Biochemist: The target is a LytTR family transcriptional regulator from Eubacteriales: MKLRIEKGTEYTETEIIIHCLEVDERLNSLIAQIRMYDLTIPVKKEGRNYVLSTDSLYYFESVEEKTFAYQKAEVYECSLRLYELEERLAGTAFTRVGKACVLNTAVVEGVRPMLGGRLEALLENGERIVVSRHYVPAFKMKFGLGEREDV

The starting binder is a nanobody: QVQLQESGGGLVMTGGSLRLSCAVSGRTSSINAVAWFRQAPGKEREFVSGMKFKGGITYSADSVKDRFTISRDKTKNTVYLQMNSLKPEDTAVYYCAAMEVTVADVDDWLEVMDYWGQGTQVTVSS

Structure prediction before any mutation:
Amino acid sequence: MKLRIEKGTEYTETEIIIHCLEVDERLNSLIAQIRMYDLTIPVKKEGRNYVLSTDSLYYFESVEEKTFAYQKAEVYECSLRLYELEERLAGTAFTRVGKACVLNTAVVEGVRPMLGGRLEALLENGERIVVSRHYVPAFKMKFGLGEREDV
Amino acid sequence: QVQLQESGGGLVMTGGSLRLSCAVSGRTSSINAVAWFRQAPGKEREFVSGMKFKGGITYSADSVKDRFTISRDKTKNTVYLQMNSLKPEDTAVYYCAAMEVTVADVDDWLEVMDYWGQGTQVTVSS
């Protein structure tokens, strides 16, 4: 892959152009990460407001009408509901993995099957997240497992 | 290998309180959540309250959320269930359980728990 950067005062905004024969799974993953670069999520912790880049976020969880945003080690409260997060993160590596969880598939190192048609996703920080049966097909497509028929 | 030991069960009058303890030993660093379940005679085991260690986030069944409080003492590797305003319908064997996963839908917790205690009887009388 060649990277060319052209600087000049004539460029009023940053533009990314990808020349390729076709958009394969590897290139799709890169495009999803590029889209996450410009997305930020407002959060709160200990009375302070923060704006976090979505590429630093691992997952969101809804618990008793509150939404929490998780980084590698930190937890924040988020004012957005999960359905709002799904809309805002559409086209990114984020996907719903449970009734109460939206996971960034870009931070998933690997998966293994669990009972009842579930998957366990191992994250880069060592956390393990259960992908509920209903969400497994969509998760597999985003994670890049491709289509595989189970027996 | 993780072992769970419940204690604190017993007989209590309606309106009374009990505090259950769950001591966690062994490879405790692999545990990311602890929950209490209960099983009344002739009924299925049901979720009561749980705690995800990252962030200290707690979960409670609607039937107990105003009366039961889960807490943790990290130095003792012990999780507590404070049960207040007890009712006869709270009578059950209470089980402590632990899982290595960090997040799962609460509806899935019963099936994804890796370790279970032996149970402690709670009896609420009139």
């Amino acid at each position: 892959m060649k990277l060319r950067i052209e600087k000049g005062t004539e460029y009023t905004e940053t533009e990314i152009i990808i020349h390729c024969l076709e958009v394969d799974e590897r290139l799709n993953s890169l495009i999803a990460q590029i889209r996450m670069y410009d997305l930020t999520i407002p959060v709160k912790k200990e009375g302070r407001n923060y704006v976090l880049s979505t590429d630093s976020l691992y997952y969101f969880e809804s618990v008793e009408e509150k939404t929490f945003a998780y980084q590698k080690a930190e937890v924040y409260e988020c004012s957005l509901r999960l359905y709002e997060l799904e809309e805002r993160l559409a086209g990114t590596a984020f996907t719903r993995v449970g009734k109460a969880c939206v996971l960034n598939t870009a931070v998933v190192e690997g998966v293994r099957p669990m009972l009842g048609g579930r998957l366990e996703a191992l994250l880069e920080n060592g956390e393990r997240i259960v992908v509920s049966r209903h969400y497994v097909p969509a998760f597999k497509m985003k994670f890049g497992l491709g289509e595989r028929e189970d027996v | 290998q993780v072992q769970l030991q419940e204690s604190g069960g017993g007989l209590v009058m309606t309106g009374g309180s009990l505090r259950l303890s769950c001591a966690v030993s062994g490879r405790t660093s692999s545990i990311n959540a602890v929950a209490w379940f209960r099983q009344a005679p002739g009924k299925e085991r049901e979720f009561v309250s749980g705690m995800k260690f990252k962030g200290g986030i707690t979960y409670s069944a609607d039937s107990v959320k105003d009366r039961f409080t889960i807490s943790r003492d990290k130095t003792k590797n012990t999780v507590y269930l404070q049960m207040n305003s007890l009712k006869p319908e709270d009578t059950a064997v209470y089980y402590c359980a632990a899982m290595e996963v960090t997040v799962a839908d609460v509806d899935d917790w019963l099936e994804v728990m890796d370790y279970w205690g032996q149970g402690t009887q709670v009896t609420v009388s009139s």

Numbering each chain sequentially, where do they meet?

Structural biologist: The binder's CDR3 pairs with the target strand carrying Arg128 and Val130, and sets acidic side chains against target Lys99 and Arg118. CDR2 covers target Glu61, Val63 and Tyr70. These structures and all the outcomes are computed predictions, with no binding measurements behind them.

Biochemist: Might a variant with lysine 52 to arginine, methionine 99 to proline, threonine 102 to isoleucine and alanine 104 to threonine bind more poorly?

Structural biologist: No; it should bind better, and becomes the reference for further edits. Ile102 adds packing against target Tyr59 and Ile129 and a backbone hydrogen bond to Val130, plausibly securing the strand pairing. Arg52 keeps the salt bridge to target Glu61, Thr104 meets target Glu61 and Cys101, and Pro99 makes no lasting contact. No single edit can be credited.

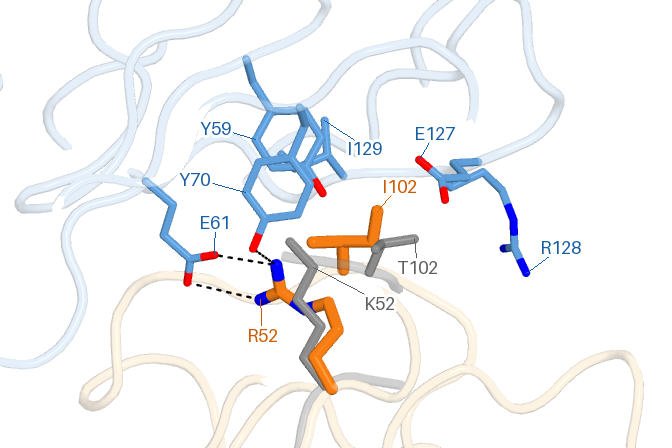
Threonine 102 to isoleucine and lysine 52 to arginine, old side chains gray and new orange, with target Tyr59, Glu61 and Ile129 in blue. Here and below, any dashes link polar atoms that lie close in one sampled model; the text goes by what most predictions agree on, which may be fewer bonds.

Biochemist: Describe binding with threonine 58 to aspartate, tyrosine 59 to lysine, aspartate 105 to glutamate and glutamate 111 to arginine.

Structural biologist: It is predicted to be far weaker than the reference's. Lys59 loses the tyrosine's contacts with target Glu61 and Val63, and Arg111 cannot pair with target Arg118. Glu105 preserves most of the aspartate's contacts.

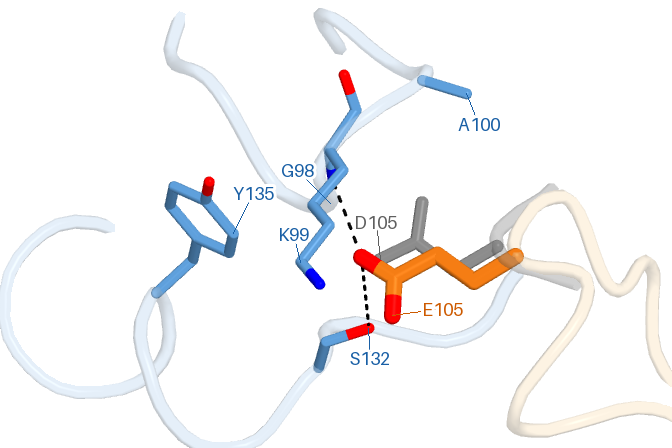
Aspartate 105 to glutamate, beside target Gly98, Lys99 and Ser132.

Biochemist: Assess whether glycine 55 to alanine, isoleucine 102 to leucine, aspartate 105 to serine and glutamate 111 to valine damage binding.

Structural biologist: They do; predicted binding suffers greatly. Leu102 maintains the strand pairing and Ala55 meets target Val75, but removing the acids costs hydrogen bonds to target Lys99, Ala100 and Ser132 and a bridge to Arg118.

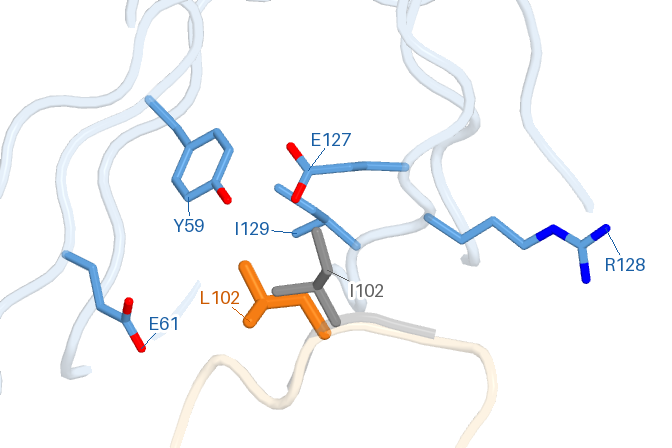
Isoleucine 102 to leucine, beside target Tyr59 and Ile129.

Biochemist: Should valine 101 to phenylalanine with threonine 104 to valine be avoided?

Structural biologist: Yes, modelled binding drops sharply. Phe101 leaves the valine's place against target Glu120, Arg128 and Val130, perhaps because it is too bulky. Val104 loses target Glu61 and Cys101, and binder Ile102 loses one backbone hydrogen bond.

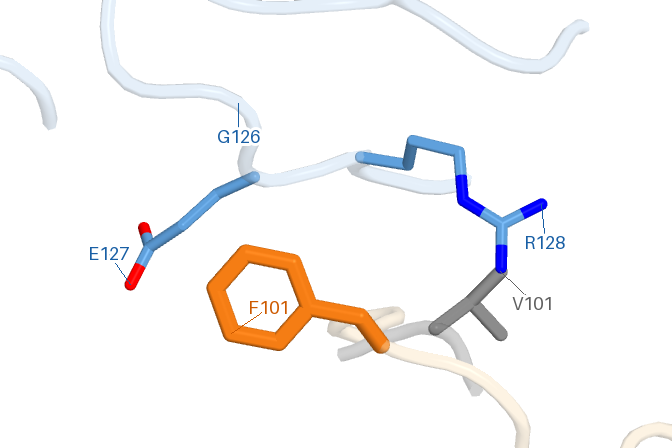
Valine 101 to phenylalanine, superimposed near target Gly126, Glu127 and Arg128.

Biochemist: What is expected from tyrosine 59 to serine, threonine 104 to valine, aspartate 105 to serine and aspartate 107 to tyrosine?

Structural biologist: Probably much diminished binding. Both aspartates engage target Lys99 in the reference, and neither neutral replacement does. The small Ser59 also gives up target Glu61 and Val63.

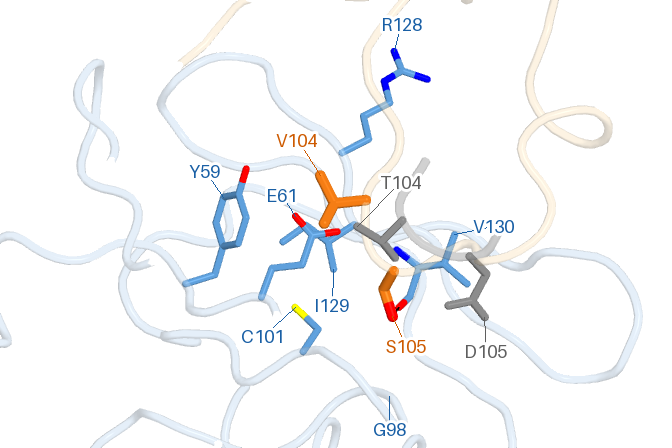
Aspartate 105 to serine and threonine 104 to valine, superimposed near target Glu61, Gly98 and Ile129.

Biochemist: Would arginine 52 to lysine, glutamate 100 to aspartate, valine 101 to aspartate and aspartate 105 to threonine mature affinity?

Structural biologist: No, they severely erode predicted affinity. Lys52 still pairs with target Glu61, but the shorter Asp100 loses target Arg128, Asp101 forfeits the valine's packing, and Thr105 leaves target Lys99.

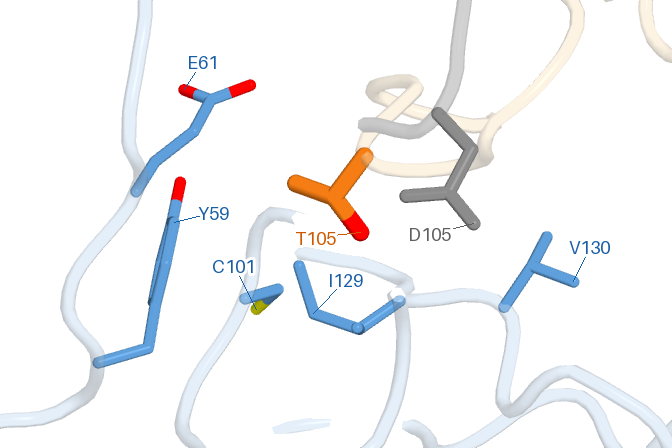
Aspartate 105 to threonine, superimposed near target Glu61 and Cys101.

Biochemist: Might isoleucine 57 to asparagine with aspartate 107 to isoleucine weaken binding?

Structural biologist: Yes, poorer binding is expected. Ile107 cannot form the salt bridge to target Lys99. Asn57 gains hydrogen bonds to target Glu61 and Tyr70, though its amide may suit neighbouring Val63 and Phe68 less well.

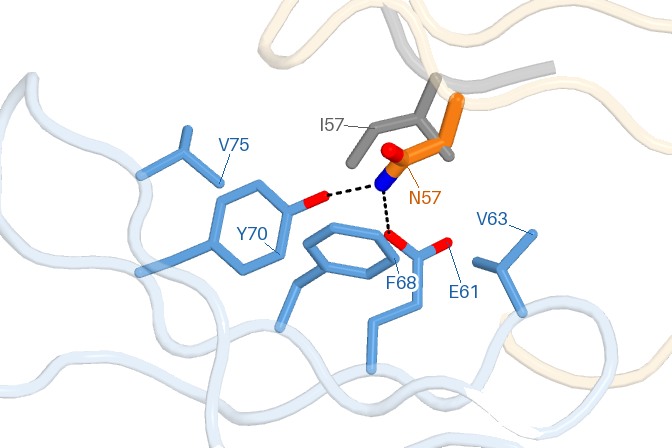
Isoleucine 57 to asparagine, among target Glu61, Val63, Phe68 and Tyr70.

Biochemist: Describe how the variant with isoleucine 102 to valine and threonine 104 to tryptophan binds.

Structural biologist: Far more weakly than the reference, by prediction. The shorter Val102 no longer reaches target Tyr59 or Glu127. Trp104 touches that tyrosine and target Ile129, but its broader contact apparently does not compensate.

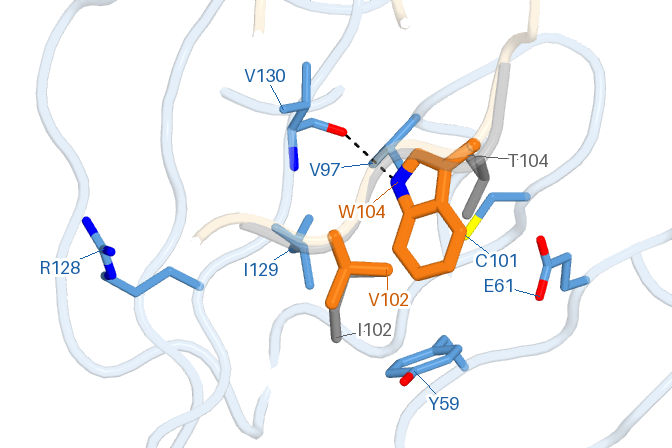
Isoleucine 102 to valine and threonine 104 to tryptophan, near target Tyr59, Cys101 and Ile129.

Biochemist: Assess whether asparagine 32 to serine with aspartate 107 to glutamate damages binding.

Structural biologist: It doesn't; predicted binding improves, making this the reference. Glu107 retains the bridge to target Lys99, Ser32 has no stable target contact, and binder Glu111 loses its bridge to target Arg118. The contacts do not explain the gain.

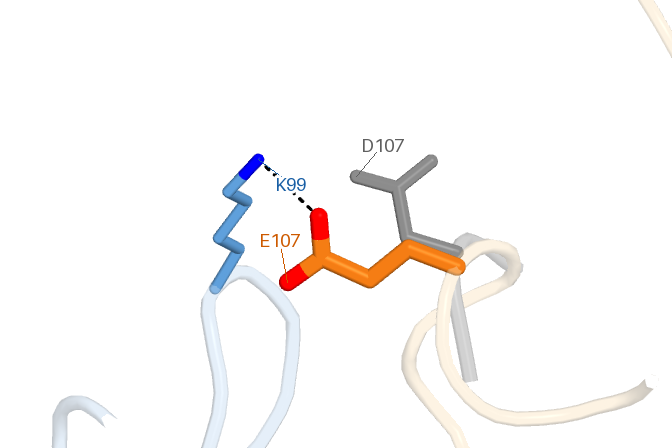
Aspartate 107 to glutamate, beside target Lys99.

Biochemist: Should tyrosine 59 to arginine with threonine 104 to glutamine be avoided?

Structural biologist: Yes, computed binding drops. Gln104 keeps the threonine's partners, while Arg59 trades target Glu61 for Ser62 and Glu64. Binder Ile102 also slips off target Tyr59, which may contribute.

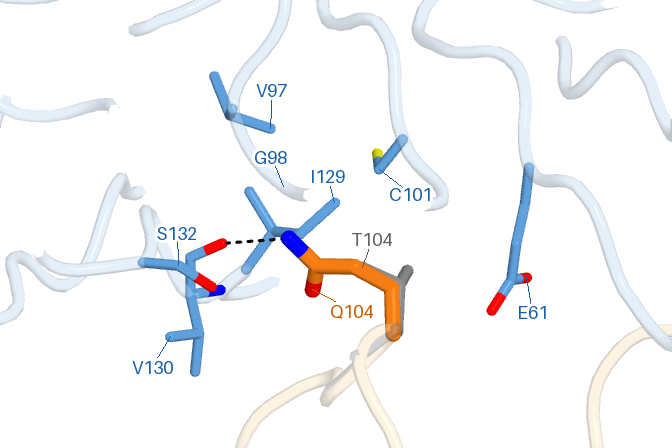
Threonine 104 to glutamine, beside target Glu61 and Cys101.

Biochemist: What is expected from phenylalanine 53 to leucine, glutamate 100 to asparagine, tryptophan 109 to arginine and valine 112 to leucine?

Structural biologist: Probably improved binding, and all four enter the reference. Leu112 shifts its hydrophobic contact from target Met114 to Val130, and binder Lys65 gains a bridge to target Glu64. Asn100 surrenders the bridge to target Arg128, which therefore seems dispensable. Leu53 and Arg109 have no persistent target partners.

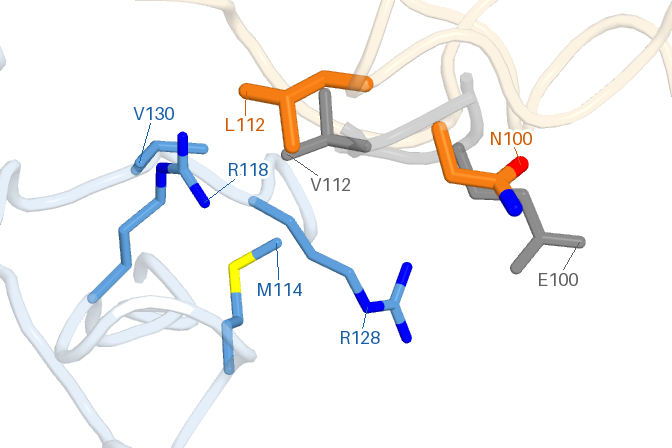
Valine 112 to leucine and glutamate 100 to asparagine, near target Met114, Arg128 and Val130.

Biochemist: Would lysine 54 to isoleucine, glycine 55 to leucine, isoleucine 102 to valine and aspartate 108 to arginine mature affinity?

Structural biologist: No, predicted affinity falls steeply, and the binder cannot be placed reliably. The edits remove the charges that pair with target Glu127 and Arg118, a possible cause.

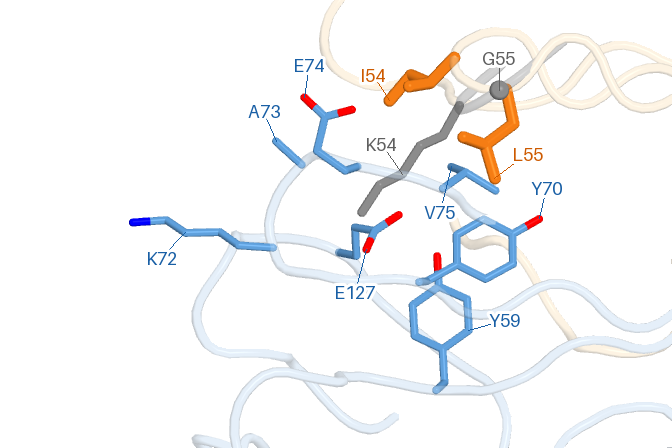
Lysine 54 to isoleucine and glycine 55 to leucine, overlaid on the reference pose near target Val75 and Glu127.

Biochemist: Might tyrosine 59 to arginine with valine 101 to aspartate weaken binding?

Structural biologist: Yes, much poorer binding is expected. The new contacts are uncertain, but Asp101 would put a negative charge beside target Glu120 and Val130, where valine packs.

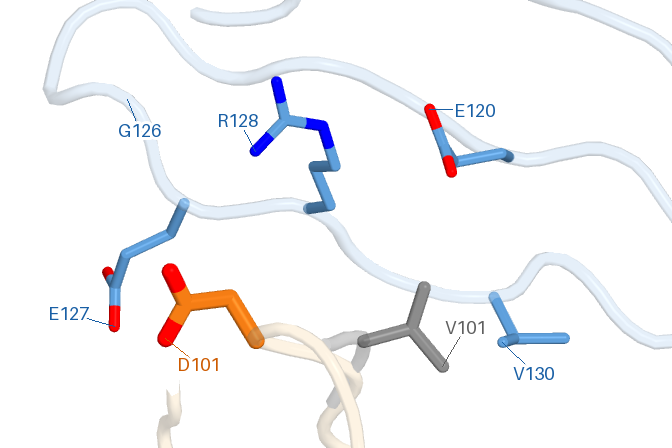
Valine 101 to aspartate, overlaid on the reference pose near target Glu120, Arg128 and Val130.

Biochemist: Describe binding with tyrosine 59 to lysine, isoleucine 102 to leucine, threonine 104 to glutamine and aspartate 108 to tyrosine.

Structural biologist: It should be far weaker, with no dependable arrangement of the complex. In the current reference, Thr104 nestles against target Val97, Cys101 and Ile129 and hydrogen-bonds to Ser132, where glutamine may fit poorly. Tyr108 lacks the charge to pair with target Arg118.

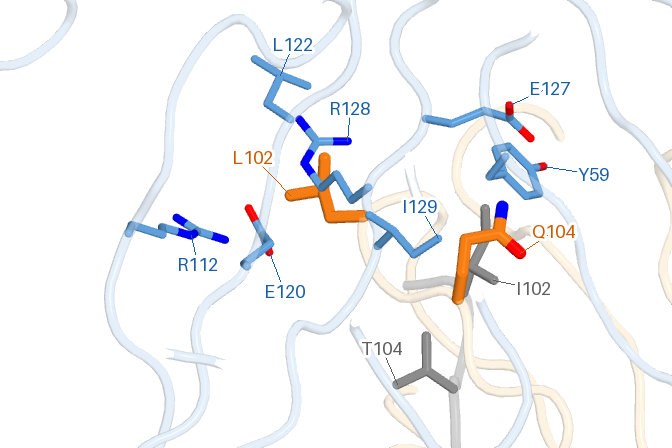
Threonine 104 to glutamine and isoleucine 102 to leucine, overlaid on the reference pose near target Tyr59 and Ile129.

Biochemist: Assess whether arginine 52 to glycine with leucine 112 to arginine damages binding.

Structural biologist: It does; modelled binding suffers badly. Gly52 loses the arginine's bonds to target Tyr59, Glu61, Tyr70 and Glu127. Arg112 lies near target Arg118, probably repelling it, and binder Asp108 loses its bridge there.

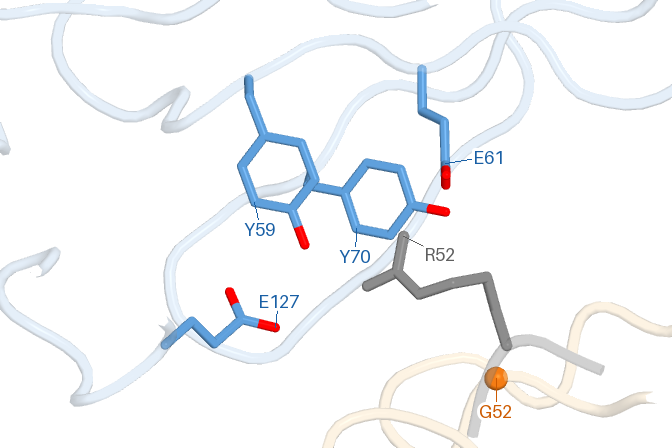
Arginine 52 to glycine, among target Tyr59, Glu61, Tyr70 and Glu127.

Biochemist: Should the combination of arginine 52 to isoleucine, asparagine 100 to phenylalanine, glutamate 107 to leucine and leucine 112 to methionine be avoided?

Structural biologist: Yes, predicted binding drops greatly. No trustworthy placement emerges, but the hydrophobic Ile52 and Leu107 could not sustain the bridges to target Glu61, Glu127 and Lys99.

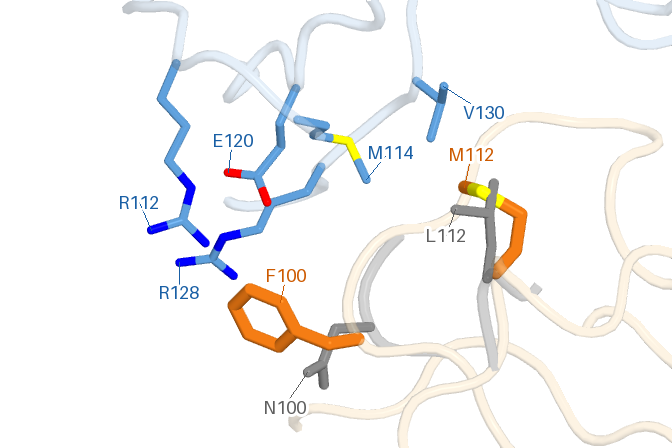
Asparagine 100 to phenylalanine and leucine 112 to methionine, overlaid on the reference pose near target Arg128 and Val130.

Biochemist: What is expected from arginine 52 to lysine with threonine 58 to aspartate?

Structural biologist: Probably unchanged binding, so the reference stays. Lys52 loses target Tyr59, Tyr70 and Glu127 but keeps the Glu61 bridge, suggesting that this pairing matters most here. Binder position 58 only grazes the target either way.

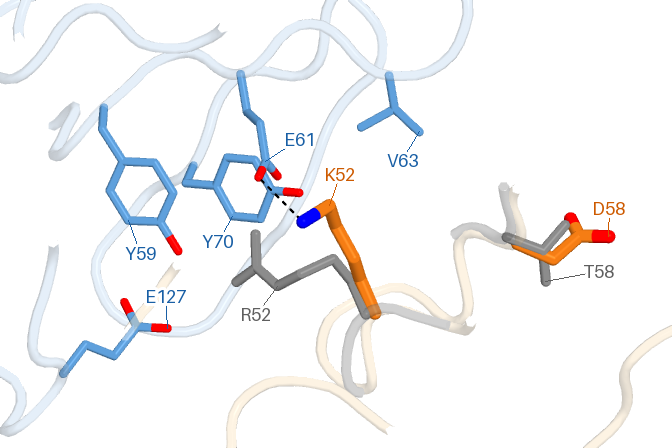
Arginine 52 to lysine and threonine 58 to aspartate, near target Glu61, Val63 and Tyr70.

Biochemist: Would lysine 54 to leucine with glutamate 107 to tyrosine mature affinity?

Structural biologist: No, it strongly erodes predicted affinity. Leu54 still rests against target Tyr70 and Ala73, but lacks an amine to bond with Glu127 and the backbone of Gln71 and Lys72. Tyr107 loses target Lys99.

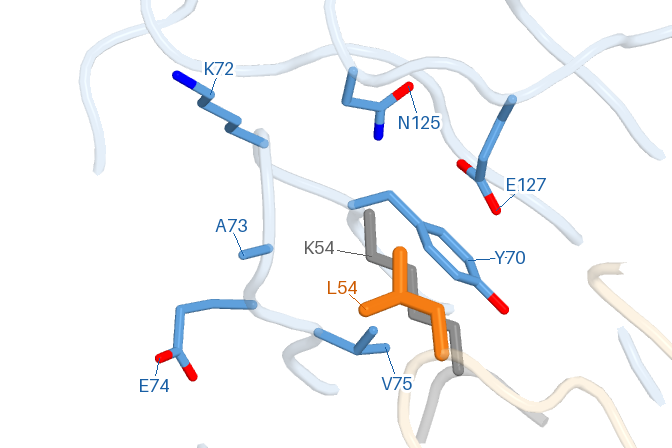
Lysine 54 to leucine, near target Tyr70, Ala73 and Glu127.

Biochemist: Which design is best overall?

Structural biologist: The current reference, predicted to bind far better than the start, with a confidently modelled interface. It carries Ser32, Arg52, Leu53, Pro99, Asn100, Ile102, Thr104, Glu107, Arg109 and Leu112: QVQLQESGGGLVMTGGSLRLSCAVSGRTSSISAVAWFRQAPGKEREFVSGMRLKGGITYSADSVKDRFTISRDKTKNTVYLQMNSLKPEDTAVYYCAAPNVIVTDVEDRLELMDYWGQGTQVTVSS

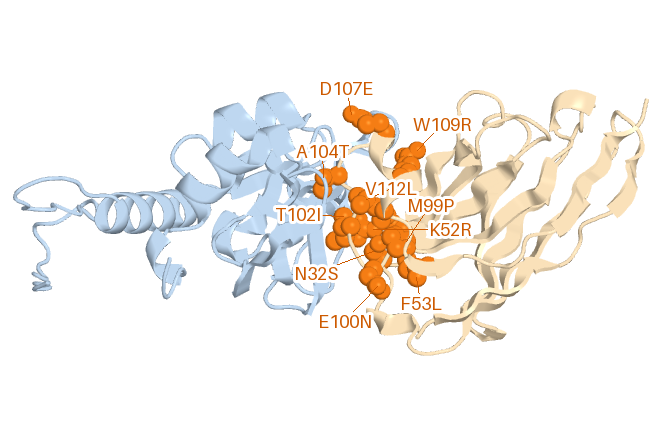
The final complex, target pale blue and binder pale orange, with side chains that differ from the start as orange spheres.

Biochemist: What does this target want from a binder?

Structural biologist: The predictions favor a CDR3 paired with the backbone of target Arg128 and Val130, using compact, branched side chains: binder Val101, Ile102 and Thr104, supported by hydrophobic Leu112. They favor binder acids at 105 and 107 for target Lys99, and at 108 and 111 for target Arg118. In CDR2, they favor positive charges at 52 and 54 for target Glu61 and Glu127, with binder Ile57 and Tyr59 covering target Val63.

They disfavor stripping those charges, replacing binder Tyr59, placing an acid or a large ring at binder position 101, or bringing positive charge near target Arg118. Because the edits come in groups, each preference at a single position remains an inference.